The starting design is a 68-residue helical minibinder that lays its second and third helices against a loop-rich face of a cupin domain-containing protein from Methanomicrobiales. Every structure and outcome here is computed, and none has been checked by experiment.

Target: MMNRKDTPDESEQEIVHFPDFQVDTQDTPWYQHPEWDGVFLKDLVGGKDTGGRFSYHLVRVWKDCRITDHDHATQWEWNRVIGGKGVFTFGDAEIPLVPGQTFVTPPGVPHGVRVDHSDLTLLAMFVPALV

Starting design: EKKMTEEEIEEVVERAEALIEAHAENKTKEFRILRLALKRLKDTDPDDEEEYNFIANALQQALKKAQQ

Computed backbone of the complex, before any changes:
């Protein structure tokens, strides 16, 4: 019997490499999103690191929780599913989320995410930077 | 995330349960999150150590916010 699974949780420690330095984001805390219950963020690359050009985050959505429909007035948002399953909402369409999928939301386009049975982990990038 | 000891987790659970019982009708964001985190911890296998610890930290943060 194997003890712990060999497959690491995609929300685990991450080292972010820049040409001249690196940041071990293990010390960067997860924090509860101010608006959505059961949605947590970890800032991997902030706007301060990119001159405001983009920011890059891990996002964790707990089962039975959601990111309600919303838009971003100025940012393009790119997401990649790295763990779990969920549903992406885009207007009236519902699109299943599975690891490996990438989603792009232009500025001003309403979208949302919900999960039912398992937590969902996303990598999210905002252009320009969210924070 | 900081690794919480089993004793620390037990204390946080006890305090969360007591606070929720004392404020059963409180529907503010702070208490919704507190109840959510407590339910999640109780539904999580302690042998899933990273996940259990993640949720325990979330519960501790929620407890601190609800006590302010």
């Amino acid at each position: 019997m194997m003890n712990r699974k060999d497959t690491p949780d995609e929300s685990e420690q991450e080292i972010v490499h820049f040409p001249d330095f690196q940041v071990d984001t293990q010390d960067t805390p997860w924090y509860q999103h101010p608006e959505w219950d059961g949605v947590f963020l970890k800032d991997l690359v902030g706007g301060k690191d990119t001159g405001g050009r983009f920011s890059y985050h891990l996002v964790r959505v707990w089962k039975d929780c959601r990111i309600t429909d919303h838009d971003h007035a100025t940012q393009w948002e790119w997401n990649r599913v790295i763990g779990g399953k969920g549903v992406f909402t885009f207007g009236d369409a519902e699109i299943p989320l599975v690891p490996g999928q990438t989603f792009v939301t232009p500025p001003g386009v309403p979208h949302g995410v919900r999960v039912d049975h398992s937590d969902l982990t996303l990598l999210a990038m905002f252009v320009p930077a969210l924070v | 995330e900081k690794k919480m000891t089993e004793e620390e987790i037990e204390e946080v659970v006890e305090r969360a349960e007591a606070l929720i019982e004392a404020h059963a009708e409180n529907k503010t964001k702070e208490f919704r999150i507190l109840r959510l985190a407590l339910k999640r911890l109780k539904d999580t296998d302690p042998d899933d150590e990273e996940e259990y610890n993640f949720i325990a930290n979330a519960l501790q943060q929620a407890l601190k916010k609800a006590q302010q």

The binder's Leu36, Ala37, Arg40, Phe54, Ile55 and Ala58 gather around the target's Trp62. Nearby, binder Arg32, Arg40 and Glu51 form salt bridges with target Asp37, Asp119 and Arg60, respectively. Each trial mutates the running best binder and is compared with it.

Problem: Do p.Arg40Lys and p.Glu49Arg together raise, lower or preserve binding to the target?

Solution: They raise predicted binding, and both are carried forward. On the binder's second helix, Lys40 does what arginine did, leaning on target Trp62 and pairing with Asp119. Binder position 49, on the third helix, has no stable contact before or after, although neighbouring Glu50 gains a hydrogen bond to target Gln26. Neither mutation can be credited alone.

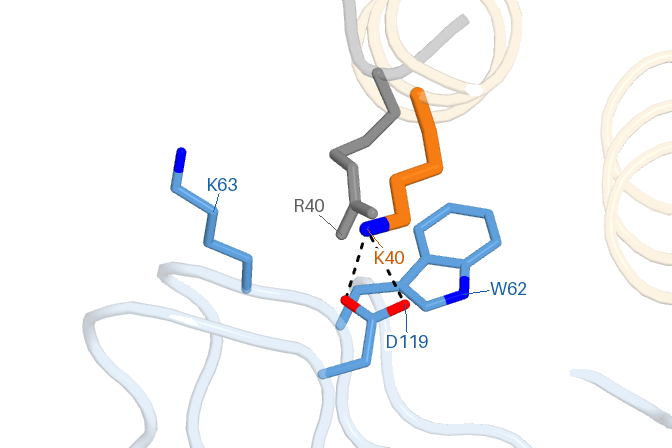
The p.Arg40Lys site, with the old side chain in gray, the new one in orange, and target Trp62, Lys63 and Asp119 in blue. The close-ups each come from a single predicted structure, whose polar contacts are dashed; the discussion ignores those that don't recur across predictions.

Problem: Suppose p.Lys40Arg and p.Phe54Tyr are introduced. What happens to binding?

Solution: It is predicted to weaken sharply, and the binder can no longer be placed reliably. In the running best, Phe54 on the third helix nestles among target Trp30, Phe40, Arg60 and Trp62. Since the starting binder accommodates Arg40, suspicion falls on tyrosine's added hydroxyl.

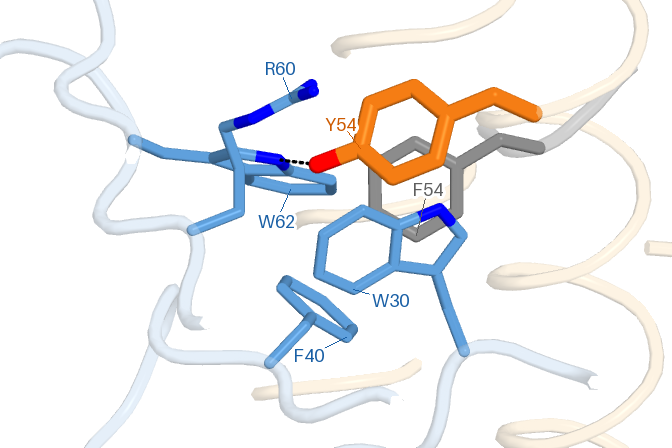
The p.Phe54Tyr site among target Trp30, Phe40, Arg60 and Trp62.

Problem: Does p.Ile33Arg compromise recognition of the target?

Solution: Yes, predicted recognition suffers badly. Binder Ile33, on the second helix, rests against target Gln32. Arginine replaces a compact hydrocarbon with a long, charged chain, but this variant yields no trustworthy bound structure, so contacts cannot explain the loss.

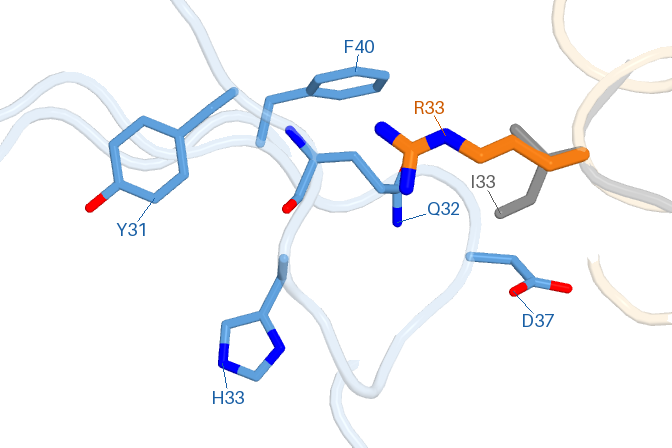
The p.Ile33Arg variant laid onto the earlier pose, near target Gln32, His33 and Asp37.

Problem: Are p.Lys29Arg and p.Lys40Thr likely to make the binder stickier?

Solution: No, it is predicted to be far less sticky, with no dependable placement. Binder Lys29, on the second helix, donates a hydrogen bond to the backbone of target Pro34, which arginine could in principle also do. Threonine, short and neutral, cannot replace the salt bridge from binder Lys40 to target Asp119. That is a plausible cause, though either mutation may contribute.

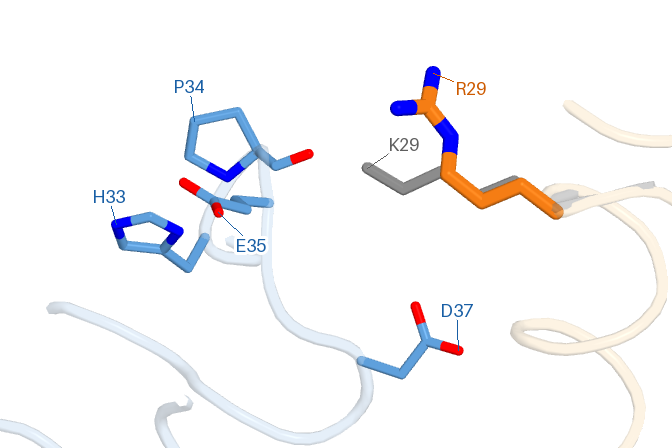
The p.Lys29Arg site overlaid on the earlier pose, beside target Pro34, Glu35 and Asp37.

Problem: Is binding raised, lowered or preserved by p.Glu1Tyr with p.Ala37Trp?

Solution: Predicted binding is greatly lowered, and the docking becomes uncertain. In the running best, Glu1 in the opening loop hydrogen-bonds to the target backbone at Gln26, Asp27 and Trp30. Binder Ala37 sits directly against target Trp62, where a bulky indole may not fit. The trial cannot separate crowding there from disruption at the chain's tip.

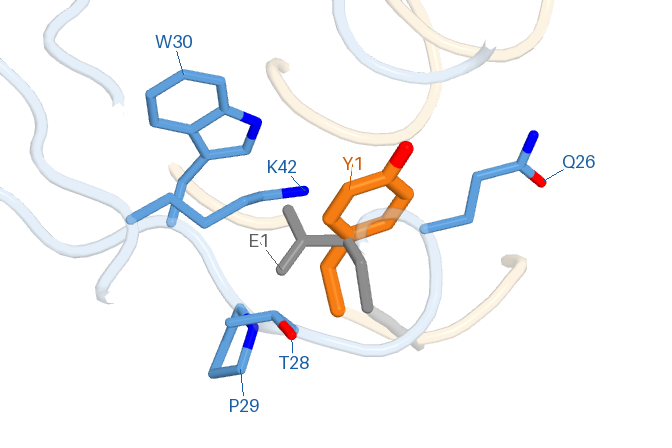
The p.Glu1Tyr site on the earlier pose, with target Gln26, Pro29 and Trp30.

Problem: If the binder takes on p.Phe54Val, what becomes of its binding?

Solution: It is expected to weaken severely, and no convincing complex forms in the model. Valine is still hydrophobic, but probably too short to span target Trp30, Phe40, Arg60 and Trp62 as the flat phenyl ring does.

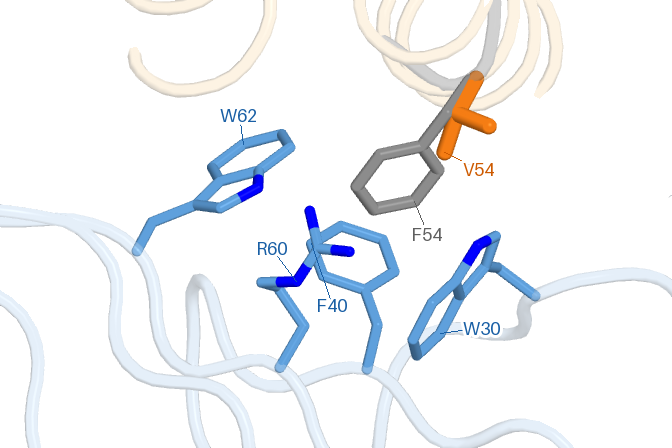
The p.Phe54Val variant superposed on the earlier pose, with target Trp30, Phe40, Arg60 and Trp62.

Problem: Does p.Phe54Tyr on its own compromise recognition?

Solution: Yes, modelled recognition falls steeply, leaving the binder without a settled position. This isolates one mutation from the second trial and shows that a single hydroxyl is enough. Among the target's aromatic rings, that group may lack room, or may be stripped of water without finding a hydrogen-bond partner.

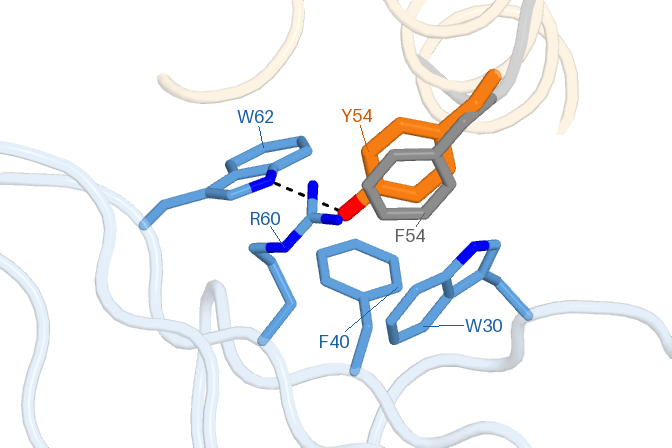
The p.Phe54Tyr mutation beside target Trp30, Phe40, Arg60 and Trp62.

Problem: Is the binder likely to be stickier with p.Glu1Val and p.Phe54Tyr?

Solution: No, the prediction is much less sticky, with no clear bound arrangement. Valine removes the polar side chain of binder Glu1, a residue that bonds to the target backbone. Because Tyr54 alone already costs the binder so much, the trial says little about valine except that it offers no rescue.

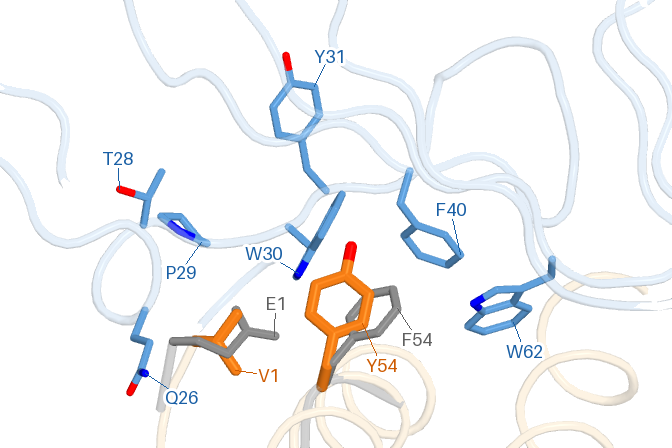
The p.Phe54Tyr and p.Glu1Val sites on the earlier pose, with target Gln26, Trp30, Phe40 and Trp62.

Problem: Do p.Arg32Tyr and p.Leu36Trp raise, lower or preserve binding?

Solution: They lower computed binding drastically, and the binder's placement is unresolved. Both lie on the second helix. Tyrosine lacks the charge that pairs binder Arg32 with target Asp37, while tryptophan may be too large for the space binder Leu36 fills against target Asp37, Trp62 and Cys65. Either could be responsible.

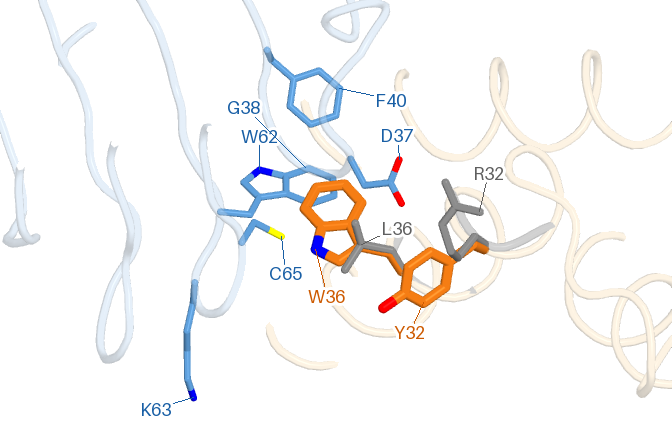
The p.Leu36Trp and p.Arg32Tyr sites laid onto the earlier pose, near target Asp37, Trp62 and Cys65.

Problem: Suppose p.Lys40Asp is introduced. How does binding respond?

Solution: It is predicted to become far weaker, with no reliable complex. Aspartate puts a negative charge where binder Lys40 pairs with target Asp119, and it lacks the long hydrocarbon stem that lies on target Trp62. Together with the threonine variant, this suggests that the position needs length and positive charge.

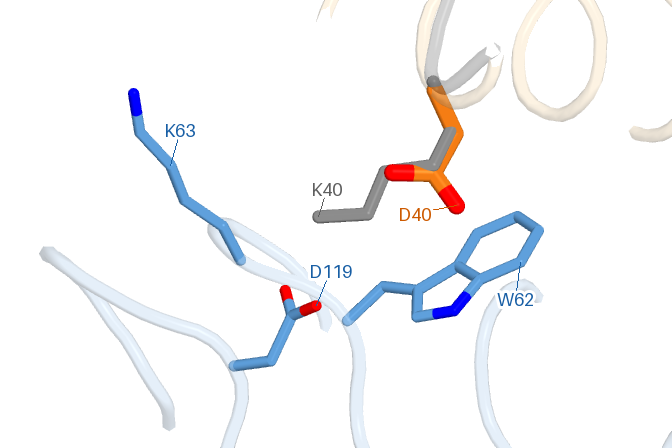
The p.Lys40Asp variant on the earlier pose, facing target Trp62, Lys63 and Asp119.

Problem: Does p.Arg32Lys compromise recognition of the target?

Solution: Yes, predicted recognition declines, although the binder still docks. Its Lys32 holds no lasting contact, so the salt bridge to target Asp37 disappears. Binder Leu36 also loses touch with target Asp37 and Cys65, and binder Glu1 loses its backbone bond to target Gln26. Charge alone seems insufficient here, and arginine's reach and broad, hydrogen-bonding tip probably matter.

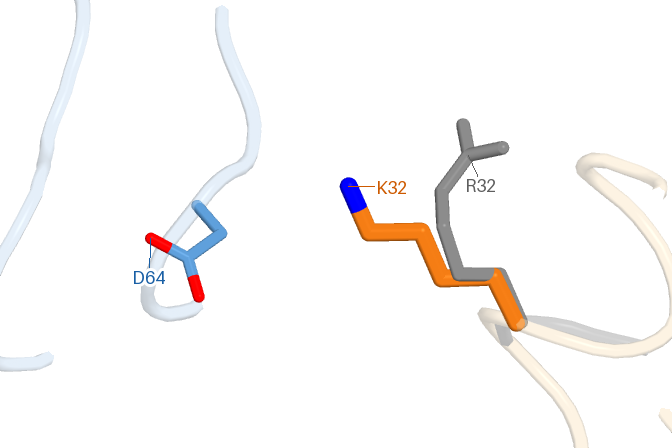
The p.Arg32Lys site near target Asp64, with the old binder laid onto the new pose.

Problem: Are p.Lys29Thr and p.Arg32Glu likely to give a stickier binder?

Solution: No, it is expected to be far less sticky, and no credible docking emerges. Glutamate would face target Asp37 with a like charge, presumably turning attraction into repulsion. Threonine may also fall short of the target's Pro34 backbone, so the blame cannot be assigned to one mutation.

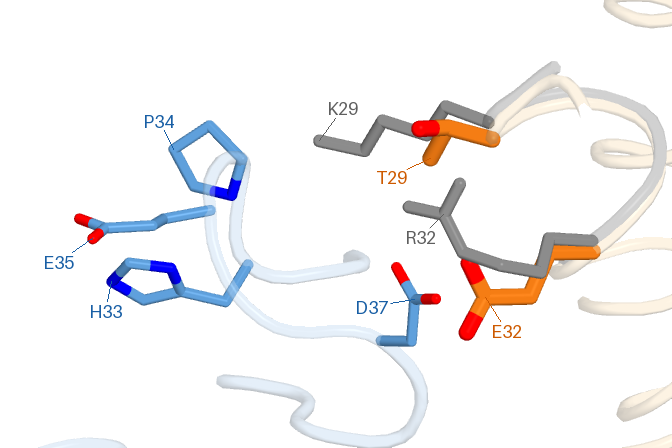
The p.Lys29Thr and p.Arg32Glu sites overlaid on the earlier pose, with target Pro34, Glu35 and Asp37.

Problem: Does combining p.Arg49Glu with p.Ile55Ala raise, lower or preserve binding?

Solution: It raises predicted binding substantially, and both mutations enter the running best. On the binder's third helix, Ala55 only grazes target Trp62, where isoleucine pressed against it. The restored binder Glu49 lies near the like-charged target Asp9, and binder Glu50 and Glu51 lose their links to target Gln26 and Arg60. These contacts do not explain the gain. Perhaps alanine lets the helices settle more comfortably around target Trp62, but its effect is not isolated.

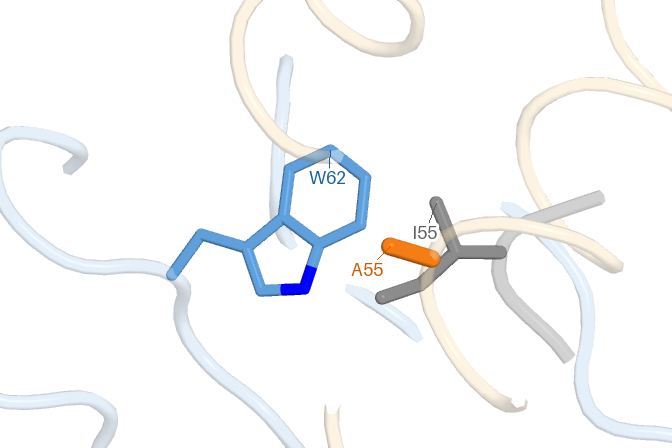
The p.Ile55Ala mutation next to target Trp62.

Problem: Suppose the binder receives p.Lys3Gly and p.Arg32Met. What happens to its binding?

Solution: It weakens greatly in the prediction. Binder Arg32 both lies against target Asp37 and forms a salt bridge with it, whereas neutral methionine scarcely brushes it. Binder Glu51 regains its bridge to target Arg60 without making up the difference. Position 3, in the binder's opening loop, has no persistent contact either way, so losing arginine is the likelier cause, though glycine's flexibility could contribute.

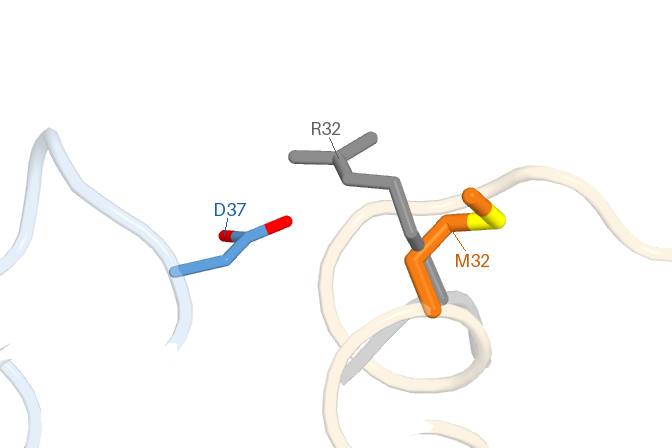
The p.Arg32Met mutation beside target Asp37.

Problem: Does p.Ile33Arg compromise recognition when made in the current running best?

Solution: No, predicted recognition improves, and the mutation is kept. Binder Arg33 retains isoleucine's contact with target Gln32, hydrogen-bonds to the backbone of target Pro34, and lies against target Asp37 in a salt bridge. Binder Lys29 gives up its own bond to that backbone, and binder Arg32 loses its close packing on target Asp37 while keeping the bridge. Binder Glu51 again pairs with target Arg60.

The same mutation fares badly in the third trial, on a binder differing only at positions 49 and 55. Those residues may alter how the binder sits, letting arginine reach its partners.

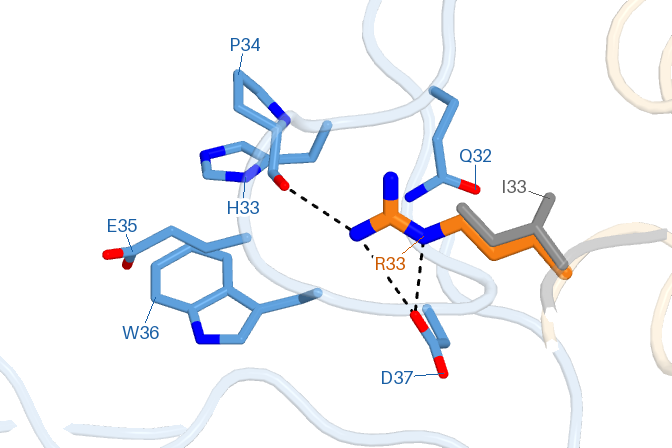
The p.Ile33Arg mutation along the target stretch from Gln32 to Asp37.

Problem: Is p.Arg33Tyr likely to make the binder stickier toward the target?

Solution: No, it is predicted to be much less sticky. Tyrosine still touches target Gln32 but loses the hydrogen bond to target Pro34 and the bridge to Asp37. Binder Arg32 settles back against that aspartate, while binder Glu1 loses its backbone bond to target Gln26. Bulk apparently cannot substitute for arginine's charged tip.

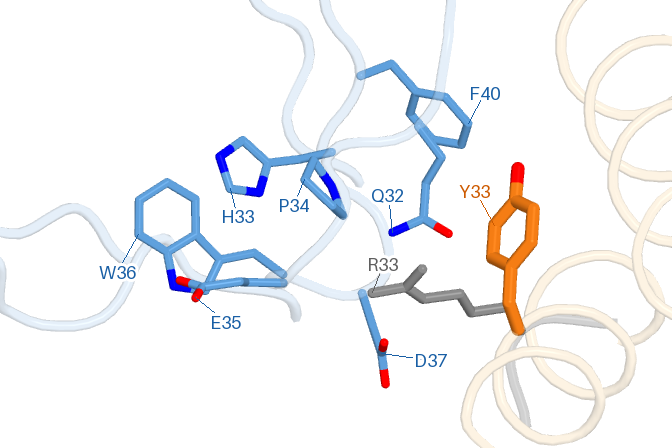
The p.Arg33Tyr mutation with target Gln32, Pro34, Asp37 and Phe40.

The best design overall comes from the fifteenth trial. It differs from the start by p.Ile33Arg, p.Arg40Lys and p.Ile55Ala, and its predicted interface is confident and far better than the starting one.

Final design: EKKMTEEEIEEVVERAEALIEAHAENKTKEFRRLRLALKKLKDTDPDDEEEYNFAANALQQALKKAQQ

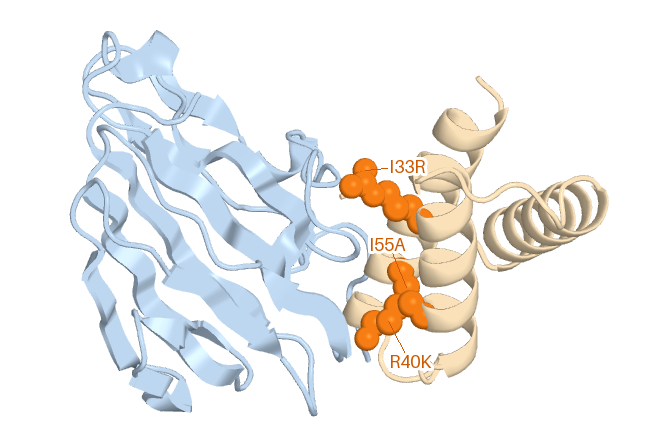
The whole final complex, with the target in pale blue, the binder in pale orange, and side chains that differ from the start as orange spheres.

For this target, the predictions favor a closely fitted hydrophobic centre edged with positive charge. Binder Phe54 fills the patch formed by target Trp30, Phe40, Arg60 and Trp62, supported by binder Leu36, Ala37 and Ala58. At the edge, they favor arginine at binder position 32 for target Asp37, and a long, positive side chain such as lysine at position 40 for target Asp119. A second arginine, at binder position 33, helps when Glu49 and Ala55 are present.

The predictions argue against tyrosine or valine at binder position 54, lysine at 32, aspartate at 40 and tyrosine in place of Arg33. Less certainly, since the evidence comes from paired mutations, they also disfavor neutral or acidic residues at binder position 32, threonine at 40, and tryptophan at 36 or 37, where the target's Trp62 appears to leave little room.